# Design review: a minibinder against a DUF1508 domain-containing protein

The target is a DUF1508 domain-containing protein from Bacteroidota.

Target sequence: MAKYVMTKTSDNEFRWVLKAGNGEPLLTSETFTTKQNCRASIESSKKNLGDDSFKKLDSVRHQPYFTQVAGNHQPLATSEMYASAQSRDNGIESVRKNAPDAQIEDLT

Starting binder: ESPLEALRRRLAERVKKYPTARRLYEAEAASPARFERVMRDIEANWSRYSEDERVLFMNVLYLYNMAKEERERRR

A model of the two together, with the target as the first chain:
Amino acid sequence: MAKYVMTKTSDNEFRWVLKAGNGEPLLTSETFTTKQNCRASIESSKKNLGDDSFKKLDSVRHQPYFTQVAGNHQPLATSEMYASAQSRDNGIESVRKNAPDAQIEDLT
Amino acid sequence: ESPLEALRRRLAERVKKYPTARRLYEAEAASPARFERVMRDIEANWSRYSEDERVLFMNVLYLYNMAKEERERRR
């Protein structure tokens, strides 16, 4: 089962990571000063799954990755760097497939 | 305030306590060539950075790409 895993950082901020059923991290959020804002970001992540919600990018050393964005083009979360564009595209599809039904695991 | 300006403003605050992320942010503001040099060095040492730093690097890289797209539209 994929999960949005919410944790508390050492600086008393909050972060979420969307993990696939096998534990692979698919998306990592920025940190938030409140748990409420972190939960709101999770809900935004579940809603931004369309064609315009993912920006496919390459690093300056040509490693593919993607960023999930909100409707105002602001980044919501960032993927890991992938070995190939196909693996990156598979990661996007994994988010689309798993995010709608993923439950929140609150480890804060 | 445009999406690019909003992202730039947010990142200015977020990079303050992370010296390497701040250097990358400042390089983006200076020139594409300087950004690419700093980011290449960061990527060469990727495993040595924390997850918080890596997320910031990728957000500044996103800012770089937004700015590049805007410049290309004006040509």

All structures and binding outcomes here are computer predictions, not measurements.

## Helices 3 and 4 of the binder

The first mutant carries p.Val60Leu, in helix 4, where the binder's valine has no stable contact with the target. The predicted effect on binding is favorable, and this mutant becomes the incumbent, the best design so far and the base for further mutations. Leu60 makes no stable contact either. Elsewhere, binder Phe35 and Glu36 meet the target's own Val60, while binder Glu51 leaves target Thr28. Leucine suits a helix better than valine and may steady the fold, though the contacts do not establish this.

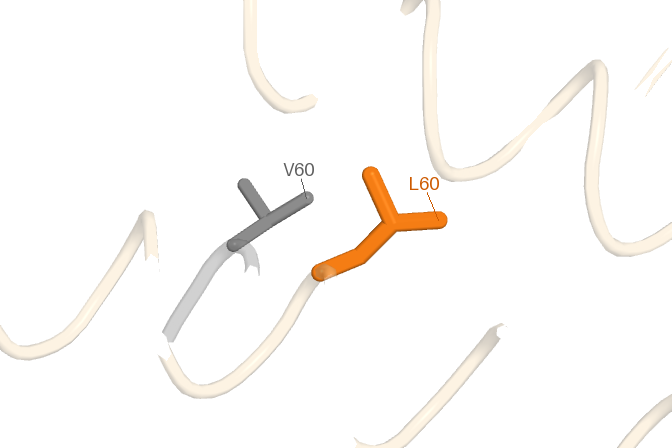
Binder p.Val60Leu, with the old side chain gray and the new one orange; target residues, blue in close-ups, are too distant to appear here. Here and below, any dashes link polar atoms that lie close in one sampled model; the text counts only contacts that most of the models share.

The mutation p.Tyr62Gln replaces a helix 4 ring that rests against target Leu57, Thr67 and Pro75. Introduced into this binder, it is a large setback for predicted binding. Of those partners, Gln62 keeps only Pro75. A flexible, polar amide probably cannot cover this mostly nonpolar patch as a broad ring does.

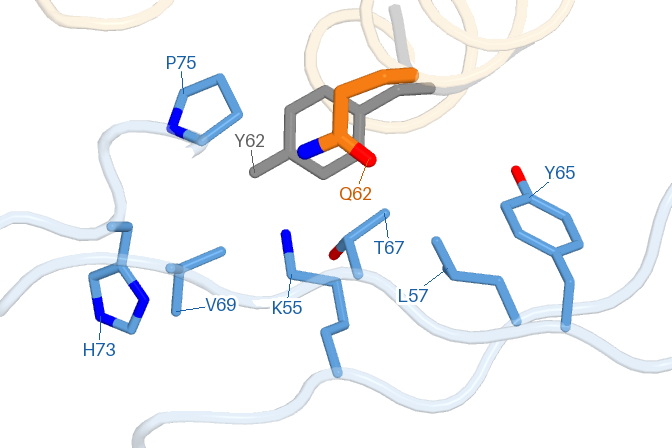
Binder p.Tyr62Gln among target residues including Leu57, Thr67, Val69 and Pro75.

One helical turn away, p.Met58Phe alters a side chain lodged against target Tyr65, Thr78 and Met81. In terms of modelled binding, it is a step backward from the incumbent. Phe58 reaches the same residues, but binder Tyr62 loses target Leu57, and binder Asn65 loses its hydrogen bond to the backbone of target Asp58. The rigid ring may fit less easily than methionine, disturbing its neighbors along the helix.

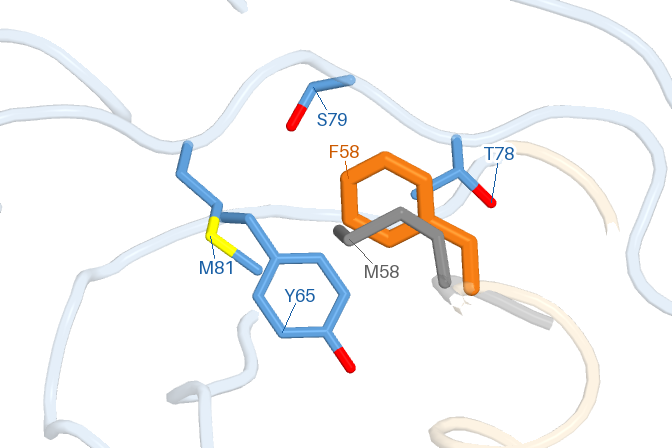
Binder p.Met58Phe beside target Tyr65, Thr78, Ser79 and Met81.

In helix 3, p.Glu43Trp replaces a glutamate that hydrogen-bonds to target Ser59 and the backbone of target Val60 and Arg61, and also lies against Val60, Arg61 and Met81. The computed effect on binding is strongly unfavorable. Trp43 touches all of these target residues but makes none of the hydrogen bonds. This suggests that the site needs an acceptor for its backbone amides more than it needs bulk.

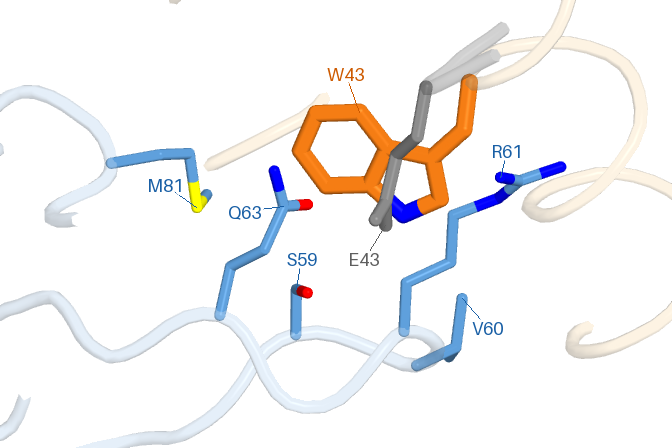
Binder p.Glu43Trp with target Ser59, Val60, Arg61, Gln63 and Met81.

Also in helix 3, p.Met39Ile changes a residue that leans on target Val60. In this binder, it is a predicted setback for binding. Ile39 still meets that valine, but binder Phe35 and Glu36 no longer do, and helix 1 rearranges its contacts around target Gln74. A shorter, branched side chain may change how helix 3 sits against the target loop.

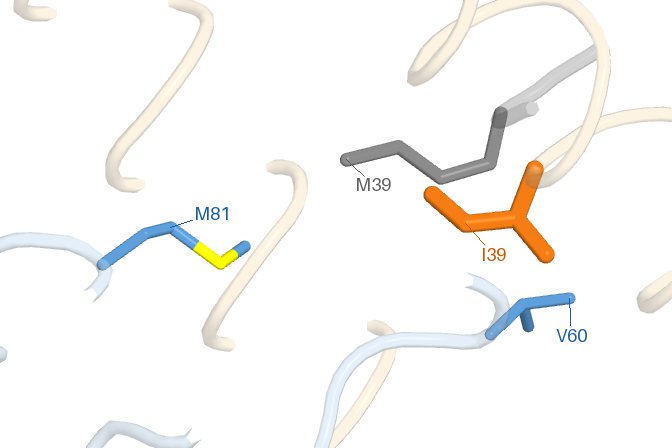
Binder p.Met39Ile near target Val60 and Met81.

The mutation p.Val55Tyr enlarges a helix 4 residue that only grazes target Arg15, Thr28 and Ser29. For predicted binding, it is neither a gain nor a loss relative to the incumbent, so valine stays. Tyr55 does settle against target Ser29 and Glu30. Perhaps the added contact only repays the cost of displacing water from these polar residues.

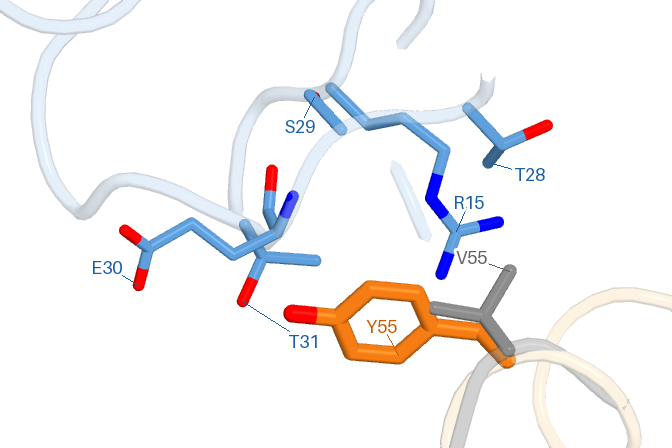
Binder p.Val55Tyr facing target Arg15, Thr28, Ser29, Glu30 and Thr31.

## Helix 4 against the target's strands

With p.Tyr62Phe, the binder ring that contacts target Leu57, Thr67 and Pro75 sheds its hydroxyl. The predicted effect on binding is essentially null, and the incumbent keeps tyrosine. Phe62 holds the same partners and adds target Val69. Set beside the glutamine mutant, this implies that the ring supplies most of the position's value.

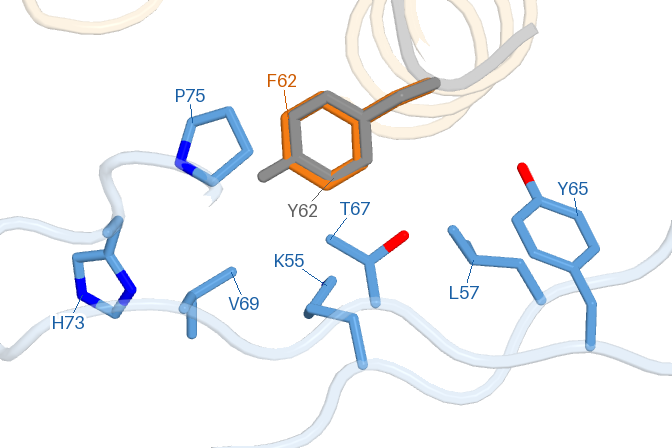
Binder p.Tyr62Phe among target residues including Leu57, Thr67, Val69 and Pro75.

The mutation p.Met58Val puts a small, branched residue where the binder's methionine spans target Tyr65, Thr78 and Met81. Introduced here, it is a major setback for computed binding. Val58 retains target Tyr65 and Thr78 but loses Met81, and new polar contacts from binder Pro3, Arg10 and Lys17 do not compensate. Valine is probably too short to fill the site.

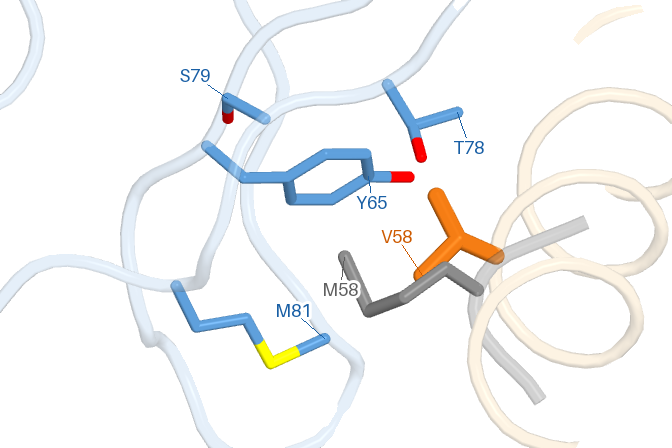
Binder p.Met58Val beside target Tyr65, Thr78, Ser79 and Met81.

In p.Met58Ile, the same methionine, against target Tyr65, Thr78 and Met81, gives way to a residue of similar volume. In terms of predicted binding, this is a long step backward from the incumbent. Like valine, Ile58 touches target Tyr65 and Thr78 and misses Met81. Reach appears to count for more than hydrophobicity alone, which would also explain why phenylalanine, still touching that residue, costs less.

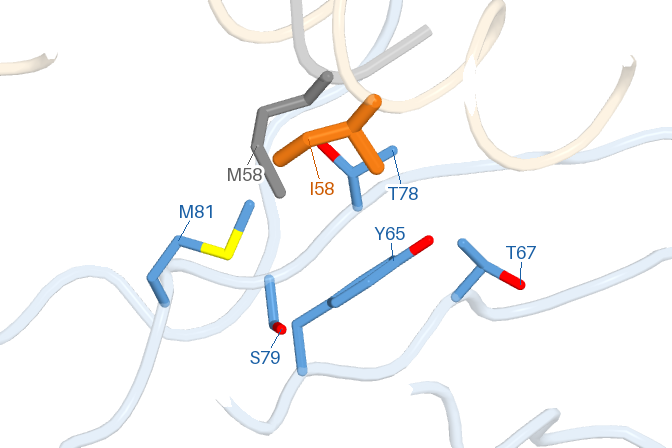
Binder p.Met58Ile with target Tyr65, Thr67, Thr78, Ser79 and Met81.

Farther along helix 4, p.Met66Glu puts a charge where methionine touches target Lys55 and Leu57. The modelled effect on binding is unfavorable. Glu66 stays against the lysine and forms a salt bridge with it, but gives up the leucine. An ion pair that competes with water may be worth less than the nonpolar contact it replaces.

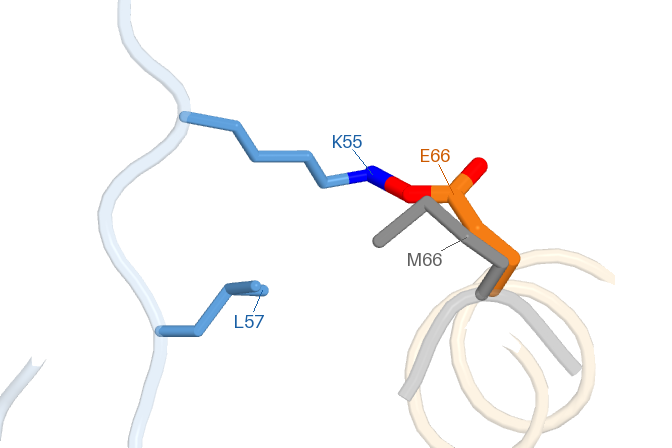
Binder p.Met66Glu next to target Lys55 and Leu57.

## Helix 3 at the target's Val60–Arg61 loop

The mutation p.Glu43Arg reverses the charge of the binder residue that hydrogen-bonds to target Ser59 and the backbone of Val60 and Arg61. In this binder, it is a severe setback for predicted binding. The complex cannot be modelled reliably, so no contacts can be assigned to Arg43. On chemical grounds alone, arginine is unlikely to replace a hydrogen-bond acceptor and may repel target Arg61.

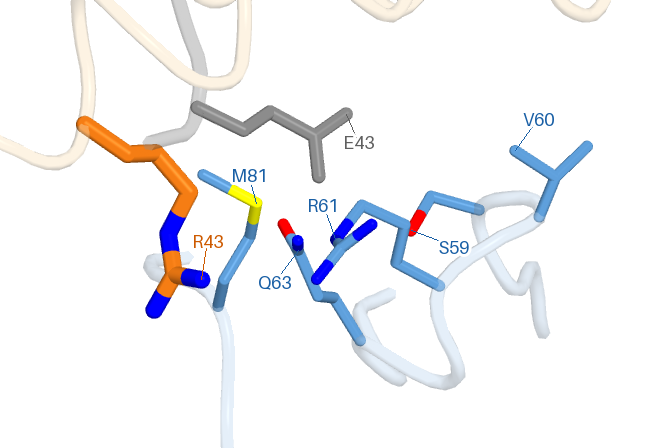
Binder p.Glu43Arg with target Ser59, Val60, Arg61, Gln63 and Met81.

With p.Glu43Gly, the binder has no side chain where glutamate bonds to target Ser59, Val60 and Arg61. In computed binding, the mutant falls far behind the incumbent. Gly43 makes only a hydrogen bond from its own backbone to target Arg61. The missing carboxylate is the likely cause, and glycine may also loosen the helix.

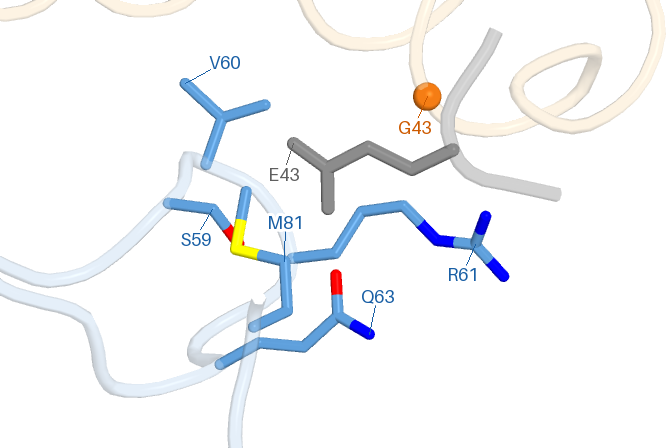
Binder p.Glu43Gly near target Ser59, Val60, Arg61, Gln63 and Met81.

The mutation p.Glu43Phe offers the same target partners, Ser59, Val60 and Arg61, a nonpolar ring in place of glutamate. Its predicted effect on binding is strongly unfavorable. Phe43 lies against them and target Met81, and its backbone bonds to Arg61, but the side-chain hydrogen bonds are gone. As with tryptophan, covering the loop seems a poor substitute for satisfying its polar groups.

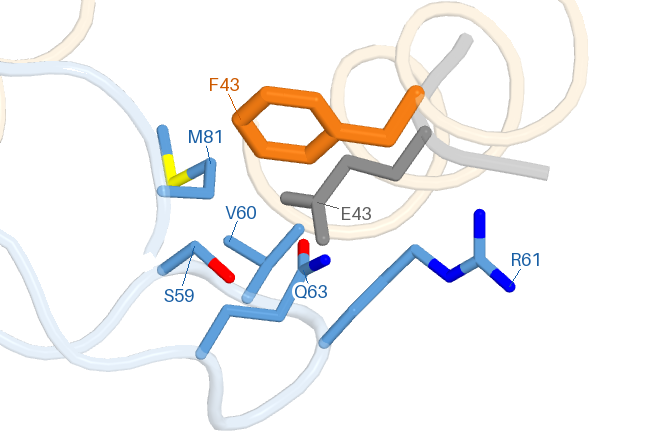
Binder p.Glu43Phe facing target Ser59, Val60, Arg61, Gln63 and Met81.

## Across the target face, from Arg15 to Arg61

Early in helix 4, p.Glu51Leu replaces a glutamate in only marginal contact with target Arg15 and Val17. Introduced into this binder, it improves predicted binding and joins p.Val60Leu in the incumbent. Leu51 rests against target Arg15. Arginine has a hydrocarbon stem as well as a charged tip, and leucine may gain more from that surface than the loosely placed glutamate gains from the charge.

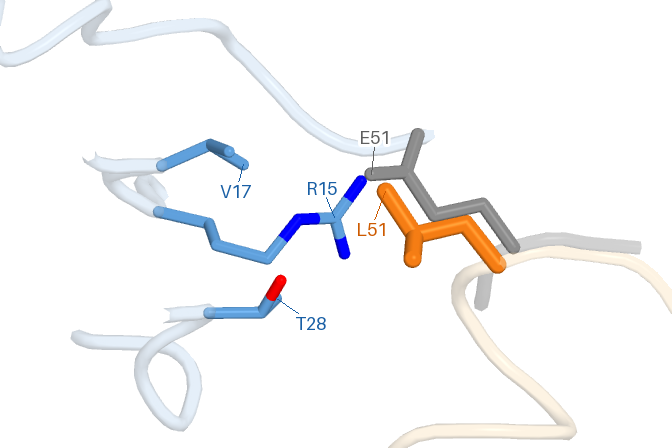
Binder p.Glu51Leu beside target Arg15, Val17 and Thr28.

The mutation p.Tyr62Glu changes a binder ring that, in the new incumbent, touches target Leu57, Thr67 and Pro75 and hydrogen-bonds to the backbone of target His73. In terms of modelled binding, it is a large step backward. Glu62 retains only Pro75, just as glutamine does. Loss of the ring again seems the main cost, possibly compounded by placing a charge on a nonpolar patch.

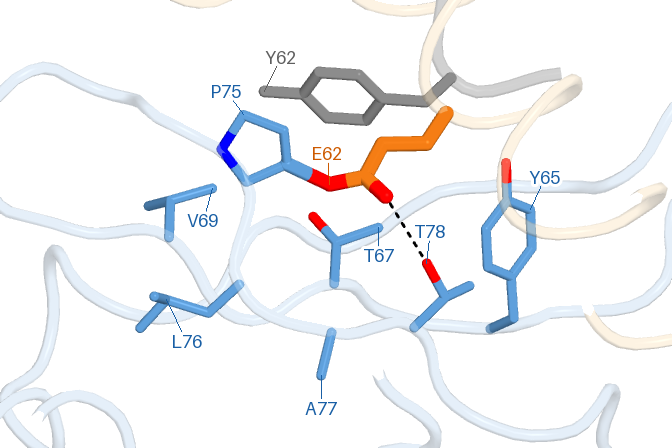
Binder p.Tyr62Glu among target residues including Tyr65, Thr67, Val69 and Pro75.

In helix 3, p.Trp46Phe shrinks the aromatic group that sits against target Met81. The computed effect on binding is about null, and tryptophan is retained. Phe46 meets the same methionine, so the smaller ring appears sufficient for this contact.

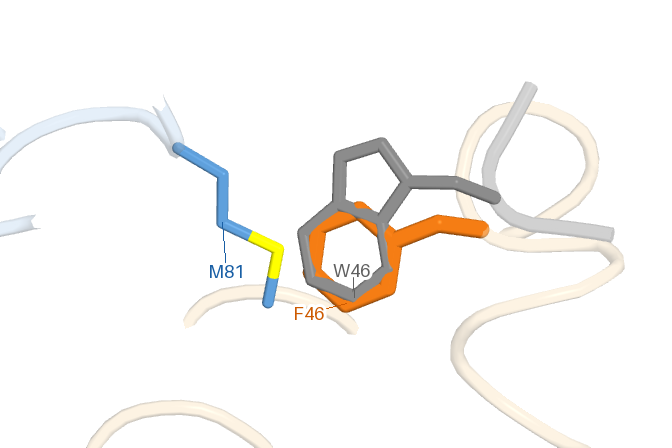
Binder p.Trp46Phe next to target Met81.

The mutation p.Arg40Met removes the charge from a helix 3 residue lying along target Val60 and Arg61. In this binder, it is a neutral change for predicted binding and is not carried forward. Met40 keeps both contacts, suggesting that they depend on a long side chain more than on its charge.

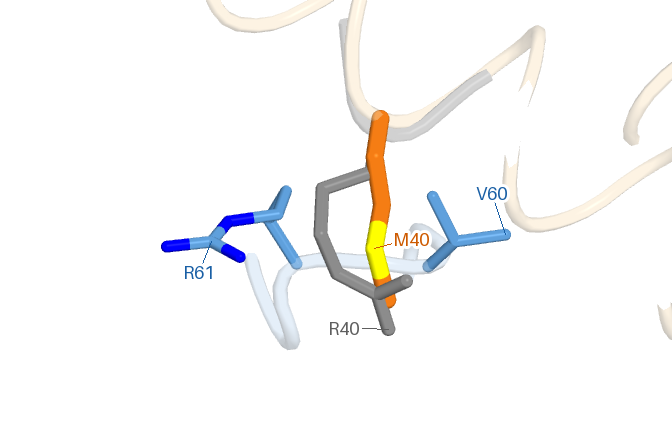
Binder p.Arg40Met alongside target Val60 and Arg61.

In helix 4, p.Asn65Gln lengthens a residue that touches target Leu57 and hydrogen-bonds to target Tyr65 and the backbone of target Asp58. In terms of predicted binding, it improves on the incumbent and is kept. Gln65 holds the leucine but makes neither hydrogen bond. In helix 1, binder Pro3 gains contact with target His73 and a hydrogen bond to Gln74, and binder Leu7 meets target Pro75, while some other contacts lapse. The binder may seat itself differently, but these exchanges do not clearly explain the gain.

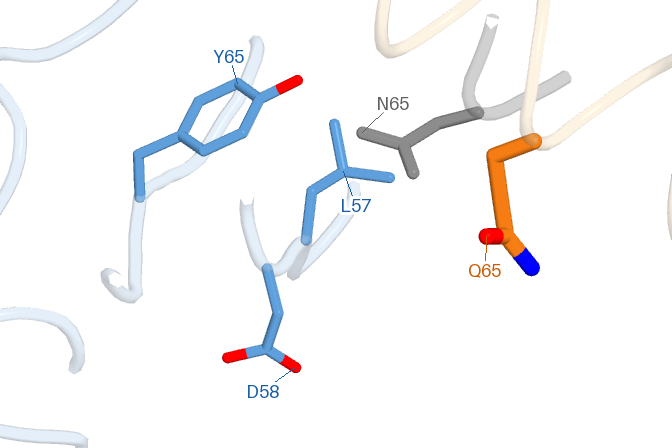
Binder p.Asn65Gln with target Leu57, Asp58 and Tyr65.

On this updated incumbent, p.Glu43Arg again replaces the glutamate bonded to target Ser59 and the backbone of Val60 and Arg61. The predicted effect on binding is strongly unfavorable. Arg43 touches target Arg61 and Met81 and hydrogen-bonds to target Gln63, but the original bonds vanish, and binder Arg40 loses target Arg61. A bond to a different partner apparently cannot replace the carboxylate's hold on the loop.

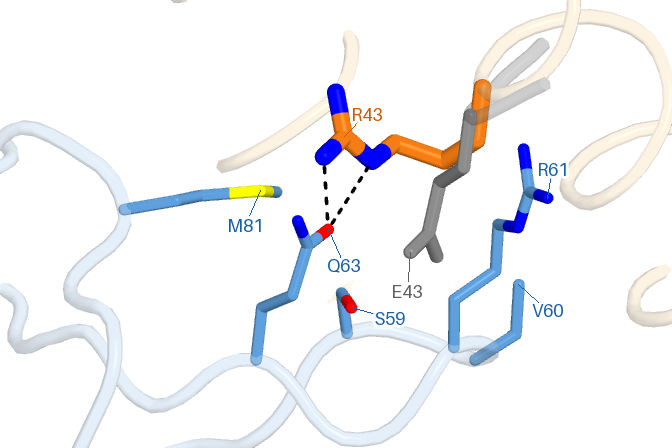
Binder p.Glu43Arg beside target Ser59, Val60, Arg61, Gln63 and Met81.

## The whole interface

The best design overall combines p.Val60Leu, p.Glu51Leu and p.Asn65Gln. It is predicted to bind far better than the starting binder, and its interface is modelled with confidence.

Final binder: ESPLEALRRRLAERVKKYPTARRLYEAEAASPARFERVMRDIEANWSRYSLDERVLFMNLLYLYQMAKEERERRR

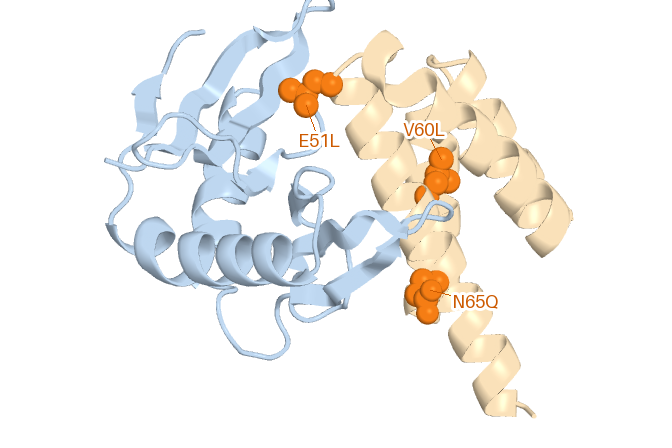
The final complex, with the target pale blue, the binder pale orange and the side chains that differ from the start as orange spheres.

The predictions favor a binder built around positions 43, 58 and 62. Position 43 wants glutamate, bonded to target Ser59 and the Val60–Arg61 backbone; aromatic rings, arginine and glycine all fare far worse. Position 58 wants methionine's flexible reach across target Tyr65, Thr78 and Met81; phenylalanine is worse, and valine and isoleucine much worse. Position 62 wants tyrosine or phenylalanine over target Leu57 and Pro75, with glutamine and glutamate to be avoided.

Around these anchors, the predictions favor leucine at binder position 51, against target Arg15, glutamine at 65, against target Leu57, and leucine at 60, despite its lack of steady target contact. They prefer methionine to isoleucine at binder position 39 and to glutamate at 66. Methionine at 40, phenylalanine at 46 and tyrosine at 55 are each tolerated without benefit.

The final model also has salt bridges from binder Arg10 and Arg14 to target Glu30, from binder Lys17 to target Asp11 and Glu13, and from binder Asp52 to target Arg15, though no mutant tests their worth. Overall, the predictions favor a carboxylate at the target's Val60–Arg61 loop and well-fitted hydrophobic side chains over its strands, and they discourage trading either for extra bulk or a new charge pair.